The target was a sigma factor from Micromonospora, possibly just one domain of it. Sigma factors direct bacterial RNA polymerase to promoters.

Target sequence: MDEDERARLAEFVGSRTPALMRVAYLLTGDRNAAEDLFQSALARTIPKWETIRHADPEGYLRVVMYREQISWWRRLHGGSATDAAPR

The site was mostly helical, and the binder was a nanobody of 122 residues.

Starting nanobody sequence: QVQLQESGGGLVQAGGSLRLSCAVSGSAFSNSAVDWYRQAPGKQRELVASLSIPGRANYADSVKGRFTITRDNAKNTVYLQMNSLKPEDTAVYYCHAAVIYLGPGGRVEDYWGQGTQVTVSS

Numbering ran sequentially along each chain, without an antibody scheme. At the outset, the binder's CDR2 loop lay against target Leu26 to Asp30 and Trp73, CDR1 reached Tyr66, and CDR3 covered Arg22, Leu26, Leu27, Arg62 and Tyr66. All structures and binding outcomes here were computed predictions, not measurements. Each step made swaps in the current lead, initially the starting nanobody, and was compared with it.

## Step 1: Asn58Gln/His96Val

Binder Asn58 in CDR2 hydrogen-bonded to the backbone of target Gly29, while His96 in CDR3 grazed target Arg22. For mutant Asn58Gln/His96Val, predicted target binding was greatly diminished. No reliable complex emerged, and the lead stayed. The longer glutamine may have overshot its backbone partner, though His96Val could also have been responsible.

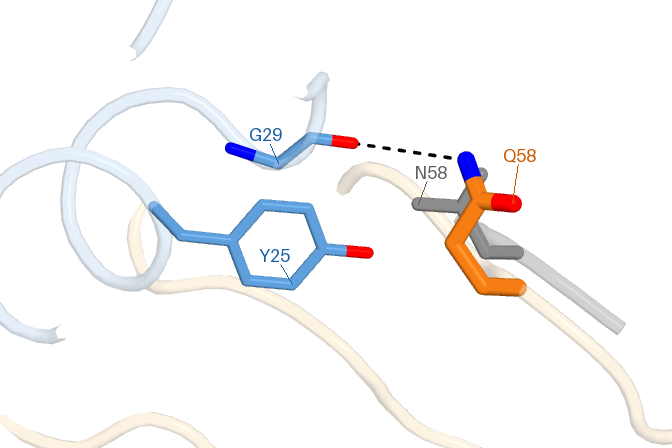
Asn58Gln near target Tyr25 and Gly29, with the old side chain gray, the new one orange and target residues blue. Each close-up shows one of several predicted models, with close polar atoms joined by dashes; a bond that most other predictions lack is treated as absent in the text.

## Step 2: Ser52Met/Asp110Glu

Binder Ser52 in CDR2 lightly touched target Leu26, Thr28 and Gly29, and Asp110 in CDR3 formed a salt bridge with target Arg22. On this prediction, Ser52Met/Asp110Glu would make binding much weaker. The variant had no dependable placement and was dropped. Methionine may have crowded the target backbone, or the longer acid may have misaligned the salt bridge.

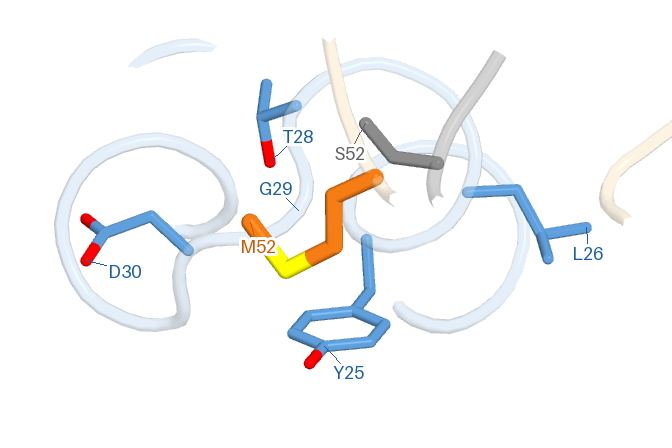
Ser52Met, laid onto the earlier design's pose, with target Tyr25, Leu26, Thr28, Gly29 and Asp30.

## Step 3: Val108Trp

Binder Val108 in CDR3 rested against target Arg22 and Leu26. In the Val108Trp variant, the binder's modelled hold on the target was far weaker. With no trustworthy pose, it was set aside. Tryptophan's large, rigid rings probably could not fit where the compact valine had sat.

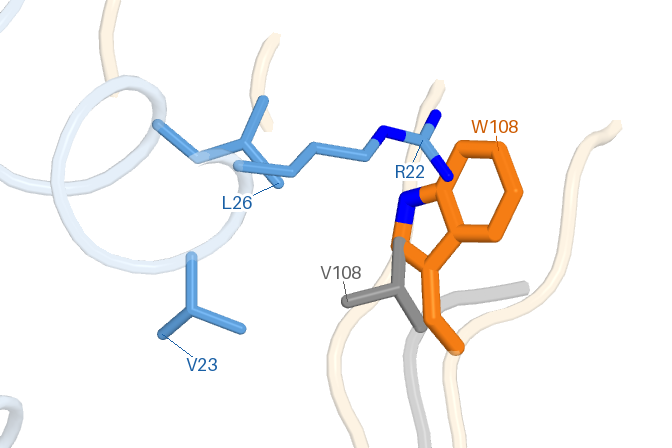
Val108Trp, laid onto the earlier design's pose, with target Arg22, Val23 and Leu26.

## Step 4: Pro104Arg

Binder Pro104 in CDR3 had no consistent contact with the target. For mutant Pro104Arg, predicted binding was enhanced, and it became the current lead.

The arginine only brushed target Arg62. Nearby, binder Gly105 gained a backbone hydrogen bond to Arg62, while Leu102 stopped packing against it. The new side chain's contacts did not explain the gain, but removing proline's constraint may have let the loop settle differently.

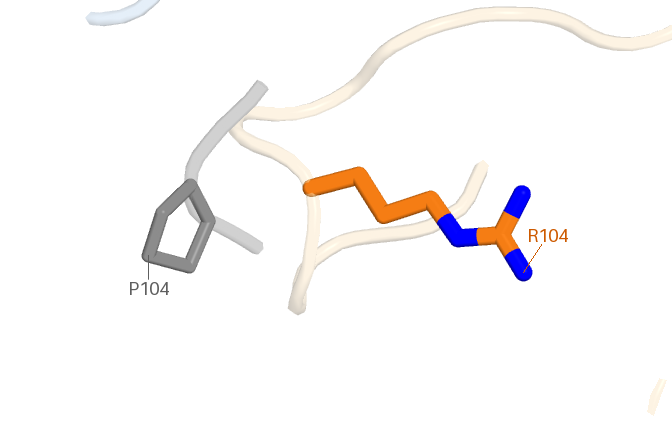
Pro104Arg, with no target residue close enough to be drawn.

## Step 5: Ile53Ser/Val108Met

Binder Ile53 in CDR2 lay against target Leu26 and shared a backbone-to-backbone hydrogen bond with it. Binder Val108 touched the same leucine. On this prediction, Ile53Ser/Val108Met would make binding much weaker. No convincing complex formed, so the lead was kept. Serine offered less nonpolar surface and methionine was longer than valine, so either could have spoiled the fit around Leu26.

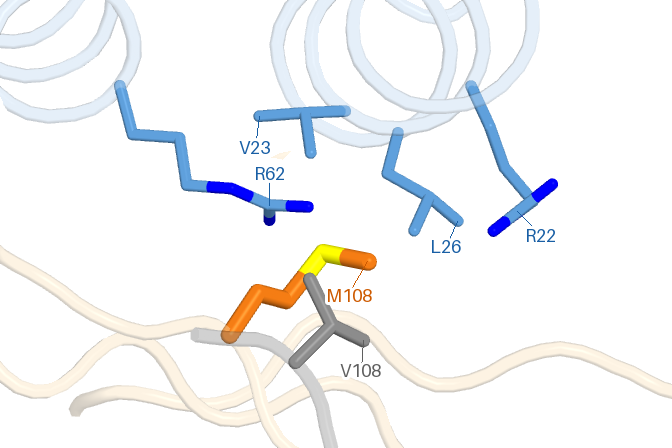
Val108Met with target Arg22, Val23, Leu26 and Arg62.

## Step 6: Ser50Glu/Ser52Val

Both CDR2 serines made only glancing contacts, Ser50 with target Tyr25 and Ser52 with target Tyr25, Leu26, Thr28 and Gly29. In the Ser50Glu/Ser52Val variant, the binder's predicted hold was far weaker. It could not be placed reliably and was discarded. Both swaps added bulk, and glutamate added charge, where there may have been little room for either.

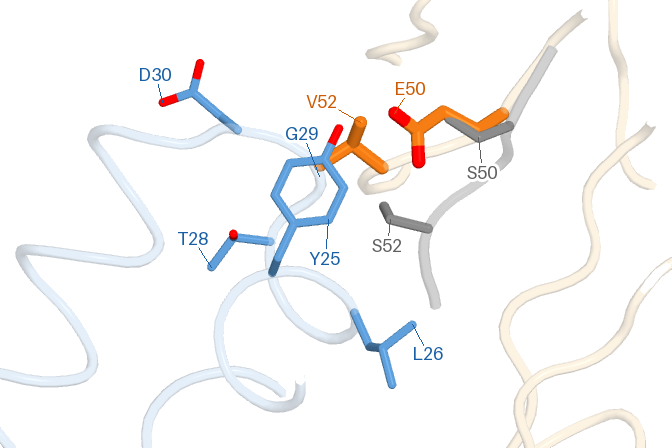
Ser52Val and Ser50Glu, laid onto the earlier design's pose, with target Tyr25, Leu26, Thr28, Gly29 and Asp30.

## Step 7: Ser52Gly/Asp110Gly

Binder Ser52 still skimmed target Tyr25, Leu26, Thr28 and Gly29, and Asp110 still paired with target Arg22. For mutant Ser52Gly/Asp110Gly, computed binding was sharply diminished. The pose was uncertain, and the lead stood. Crowding was an unlikely cause here. Losing the salt bridge, losing the serine hydroxyl or loosening the loops could each have contributed.

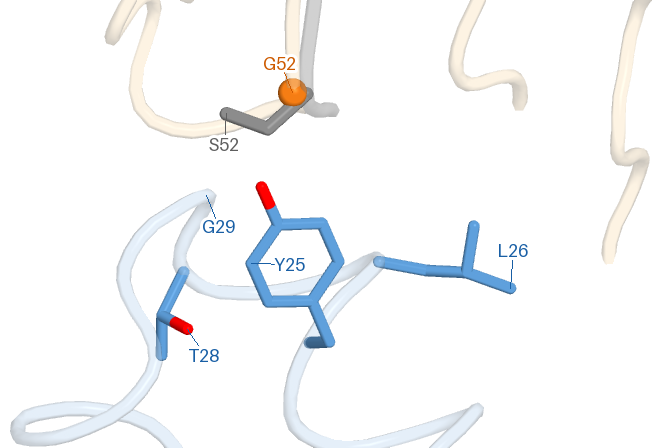
Ser52Gly, laid onto the earlier design's pose, with target Tyr25, Leu26, Thr28 and Gly29.

## Step 8: Pro54Ile/Arg56Asn

In the binder's CDR2, Pro54 sat against target Leu27 and Trp73, while Arg56 lay along target Gly29 and Asp30 and formed a salt bridge with the latter. On this prediction, Pro54Ile/Arg56Asn would make binding stronger. Both swaps were carried forward.

Ile54 made a backbone-to-backbone hydrogen bond with target Leu27 and packed against Thr28 and Gln69. Asn56 gave up the salt bridge, but bonded to the Thr28 backbone and stayed against Gly29. Binder Ser52 also gained a hydrogen bond to the Thr28 backbone, Ala33 met target Leu26, and Ile53 reached target Leu27.

Unlike proline, isoleucine has a backbone NH to donate, which may have helped CDR2 seat more closely. Neither swap was tested alone, so the credit belonged to the pair.

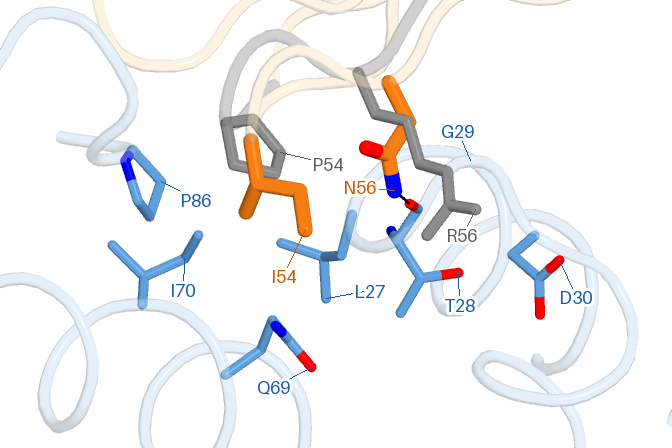
Pro54Ile and Arg56Asn with target Leu27, Thr28, Gly29, Asp30, Gln69, Ile70 and Pro86.

## Step 9: Leu102Ile

Binder Leu102 in CDR3 now touched target Val63 and Tyr66. In the Leu102Ile variant, the binder's modelled hold was weaker, and the lead was retained. Isoleucine kept Tyr66 but lost Val63. Branching nearer the backbone may have cost some packing, with nothing gained elsewhere to offset it.

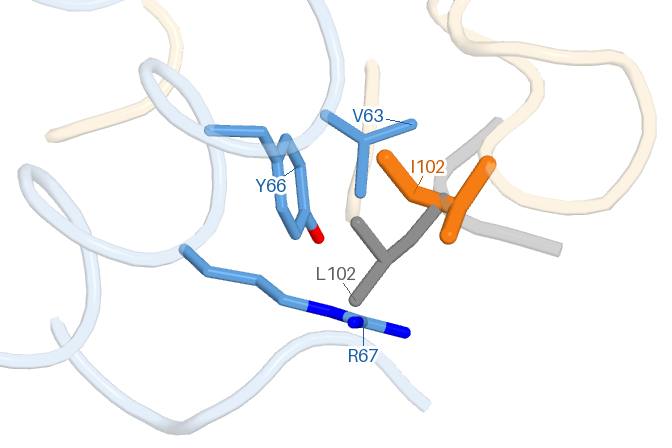
Leu102Ile with target Val63, Tyr66 and Arg67.

## Step 10: Leu102Pro/Gly105Arg/Arg107Glu

All three swaps fell in CDR3. Binder Leu102 contacted target Val63 and Tyr66, Gly105 hydrogen-bonded through its backbone to target Arg62, and Arg107 sat near that same positive residue. For mutant Leu102Pro/Gly105Arg/Arg107Glu, predicted binding was enhanced, making it the current lead.

Arg105 kept the backbone bond, added a salt bridge with target Asp56 and leaned on Gly59. Glu107 only grazed Arg62, but the like-charge pairing was gone. Pro102 kept just Tyr66, as isoleucine had, so the Val63 contact was dispensable in this combination. Better charge matching plausibly drove the gain, although no swap was isolated.

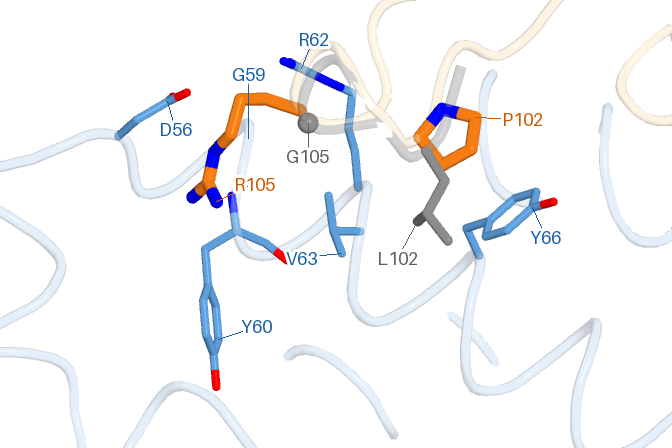
Gly105Arg and Leu102Pro with target Asp56, Gly59, Tyr60, Arg62, Val63 and Tyr66.

## Step 11: Ala28Val/Ser30Pro/Ile53Val

Binder Ala28 and Ser30 in CDR1 had no lasting target contacts. Ile53 packed against target Leu26 and Leu27 and bonded to the Leu26 backbone. On this prediction, Ala28Val/Ser30Pro/Ile53Val would make binding about the same, so the lead did not change.

Val28 remained uninvolved, and Pro30 brushed target Pro86 and Arg87. Val53 lost the Leu26 packing but kept the backbone bond and the Leu27 contact, which apparently sufficed.

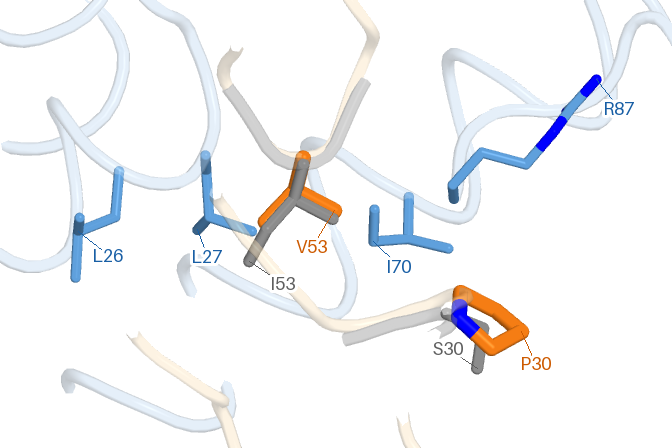
Ile53Val and Ser30Pro with target Leu26, Leu27, Ile70 and Arg87.

## Step 12: Ile53Val/Gly103Ser

Binder Ile53 again started against target Leu26 and Leu27, while Gly103 in CDR3 had no regular partner. In the Ile53Val/Gly103Ser variant, the binder's predicted hold was essentially unchanged, and neither swap was adopted. Ser103 found no steady contact, and Val53 behaved as before. Position 53 seemed to tolerate a slightly smaller hydrophobic residue.

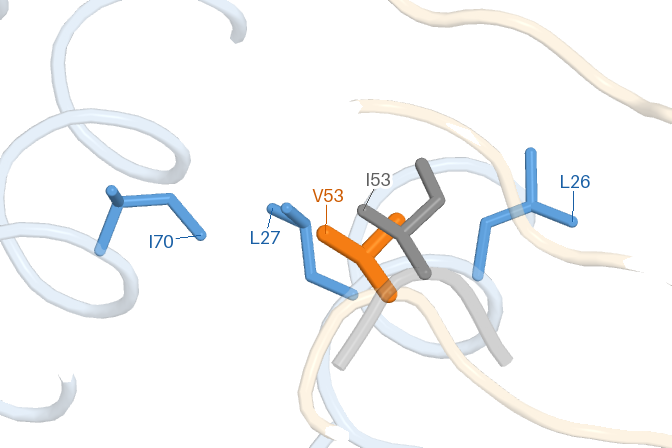
Ile53Val with target Leu26, Leu27 and Ile70.

## Step 13: Ser52Thr/Asn58Tyr/Ile100Val

Binder Ser52 touched target Thr28 and bonded to its backbone. Asn58 hydrogen-bonded to target Tyr25 and the Gly29 backbone, and Ile100 in CDR3 packed against target Leu27. For mutant Ser52Thr/Asn58Tyr/Ile100Val, computed binding was greatly diminished. Lacking a credible pose, it was dropped. Larger residues at 52 and 58 may have disrupted the hydrogen bonds, and valine may have fallen short of Leu27.

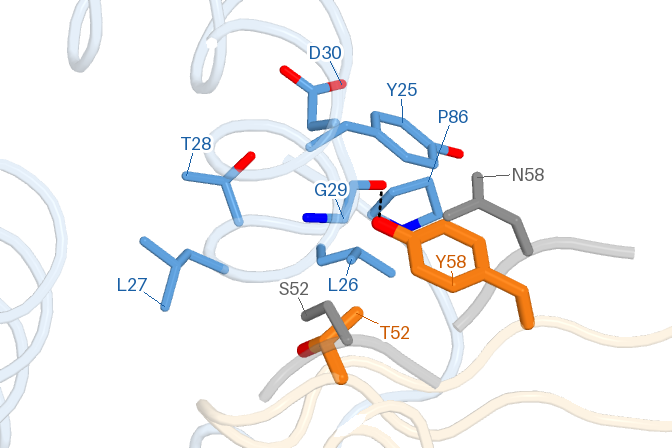
Ser52Thr and Asn58Tyr with target Tyr25, Leu26, Leu27, Thr28, Gly29, Asp30 and Pro86.

## Step 14: Asn56Asp

Binder Asn56 hydrogen-bonded to the backbone of target Thr28 and rested on Gly29. On this prediction, Asn56Asp would make binding much weaker, and asparagine stayed.

The aspartate kept the Gly29 contact but lost the hydrogen bond. Although similar in shape, it lacks the amide NH2 that can donate to a backbone carbonyl. That probably mattered, as may its negative charge near target Asp30.

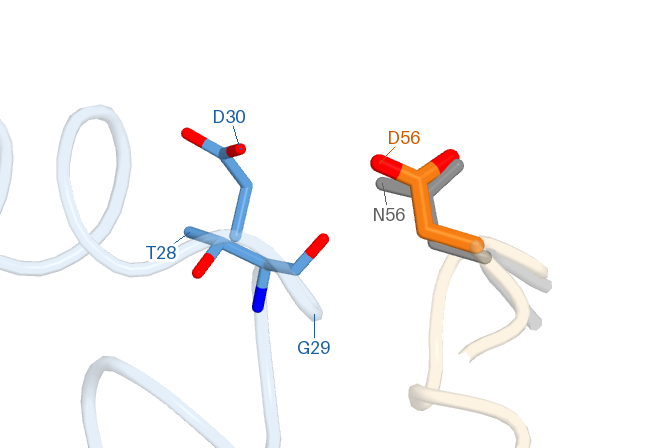
Binder Asn56Asp with target Thr28, Gly29 and Asp30.

## Step 15: Ser52Thr

Binder Ser52 sat against target Thr28, hydrogen-bonded to its backbone. In the Ser52Thr variant, the binder's modelled hold was far weaker, so serine was kept.

Thr52 lost Thr28 and touched Gly29 instead. Binder Ile53 no longer packed against target Leu26 or Leu27, and Ile54 lost its backbone bond to Leu27. One extra methyl group seemingly displaced the loop. This swap alone could have accounted for step 13.

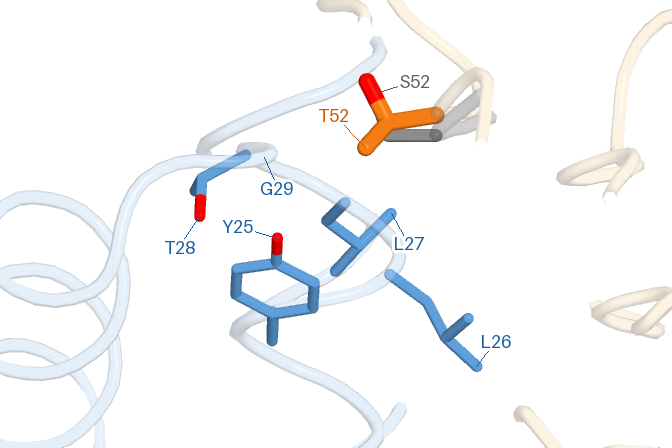
Ser52Thr with target Tyr25, Leu26, Leu27, Thr28 and Gly29.

## Step 16: Ala33Met/His96Trp/Arg105Phe

Binder Ala33 in CDR1 packed against target Leu26, and His96 grazed target Arg22. Arg105 engaged target Asp56, Gly59 and Arg62. For mutant Ala33Met/His96Trp/Arg105Phe, predicted binding was sharply diminished. No reliable complex emerged, and the lead remained. Phenylalanine could not form the Asp56 salt bridge, and the other swaps may have crowded the interface.

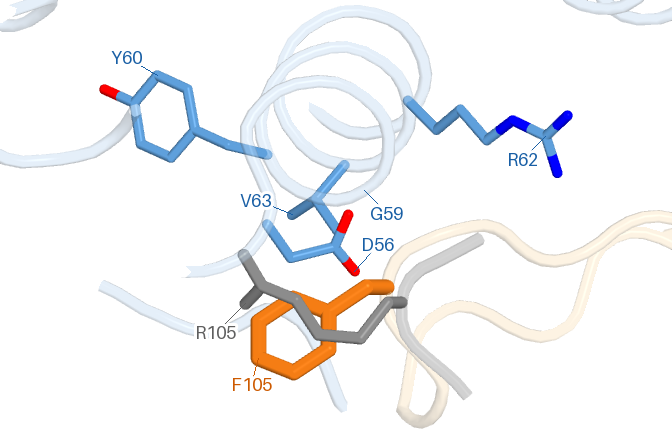
Arg105Phe with target Asp56, Gly59, Tyr60, Arg62 and Val63.

## The resulting design

The best design came from step 10 and carried Pro54Ile/Arg56Asn/Leu102Pro/Pro104Arg/Gly105Arg/Arg107Glu. It was predicted to bind far better than the starting nanobody, with a confidently modelled interface.

Final sequence: QVQLQESGGGLVQAGGSLRLSCAVSGSAFSNSAVDWYRQAPGKQRELVASLSIIGNANYADSVKGRFTITRDNAKNTVYLQMNSLKPEDTAVYYCHAAVIYPGRRGEVEDYWGQGTQVTVSS

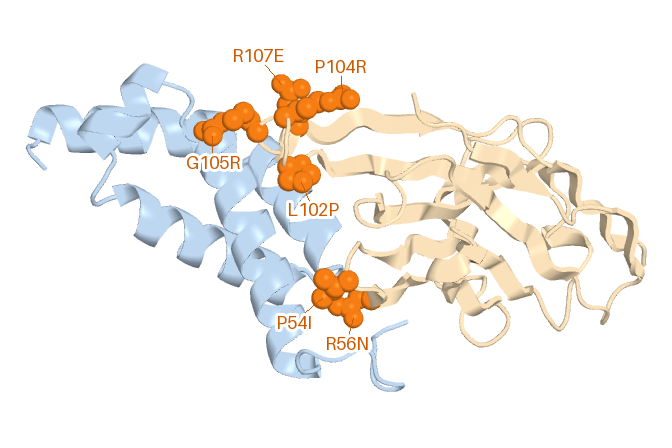
The whole final complex, with the target pale blue, the binder pale orange and side chains that differ from the start as orange spheres.

## What this target wanted

The predictions favored a CDR2 fitted closely to the target backbone from Leu26 to Gly29. That meant a small serine at binder 52, backbone hydrogen bonds from 53 and 54, and neutral asparagines at 56 and 58. Isoleucine or valine served at 53, and isoleucine at 54.

They also favored modestly sized nonpolar residues around target Leu26 and Leu27, supplied by binder Ala33, Ile53, Ala98, Ile100 and Val108. Binder Asn31 and Pro102 met target Tyr66. In CDR3, the preferred design paired Arg105 with target Asp56 and Asp110 with target Arg22, offered target Arg62 backbone hydrogen bonds from 105 and 106, and had no positive charge at 107.

The clearest things to avoid, each predicted to weaken binding alone, were threonine at binder 52, aspartate at 56, tryptophan at 108 and, less severely, isoleucine in place of Leu102. Variants that altered Asn58 or Asp110 also fared badly, but always alongside other swaps, leaving those preferences less certain.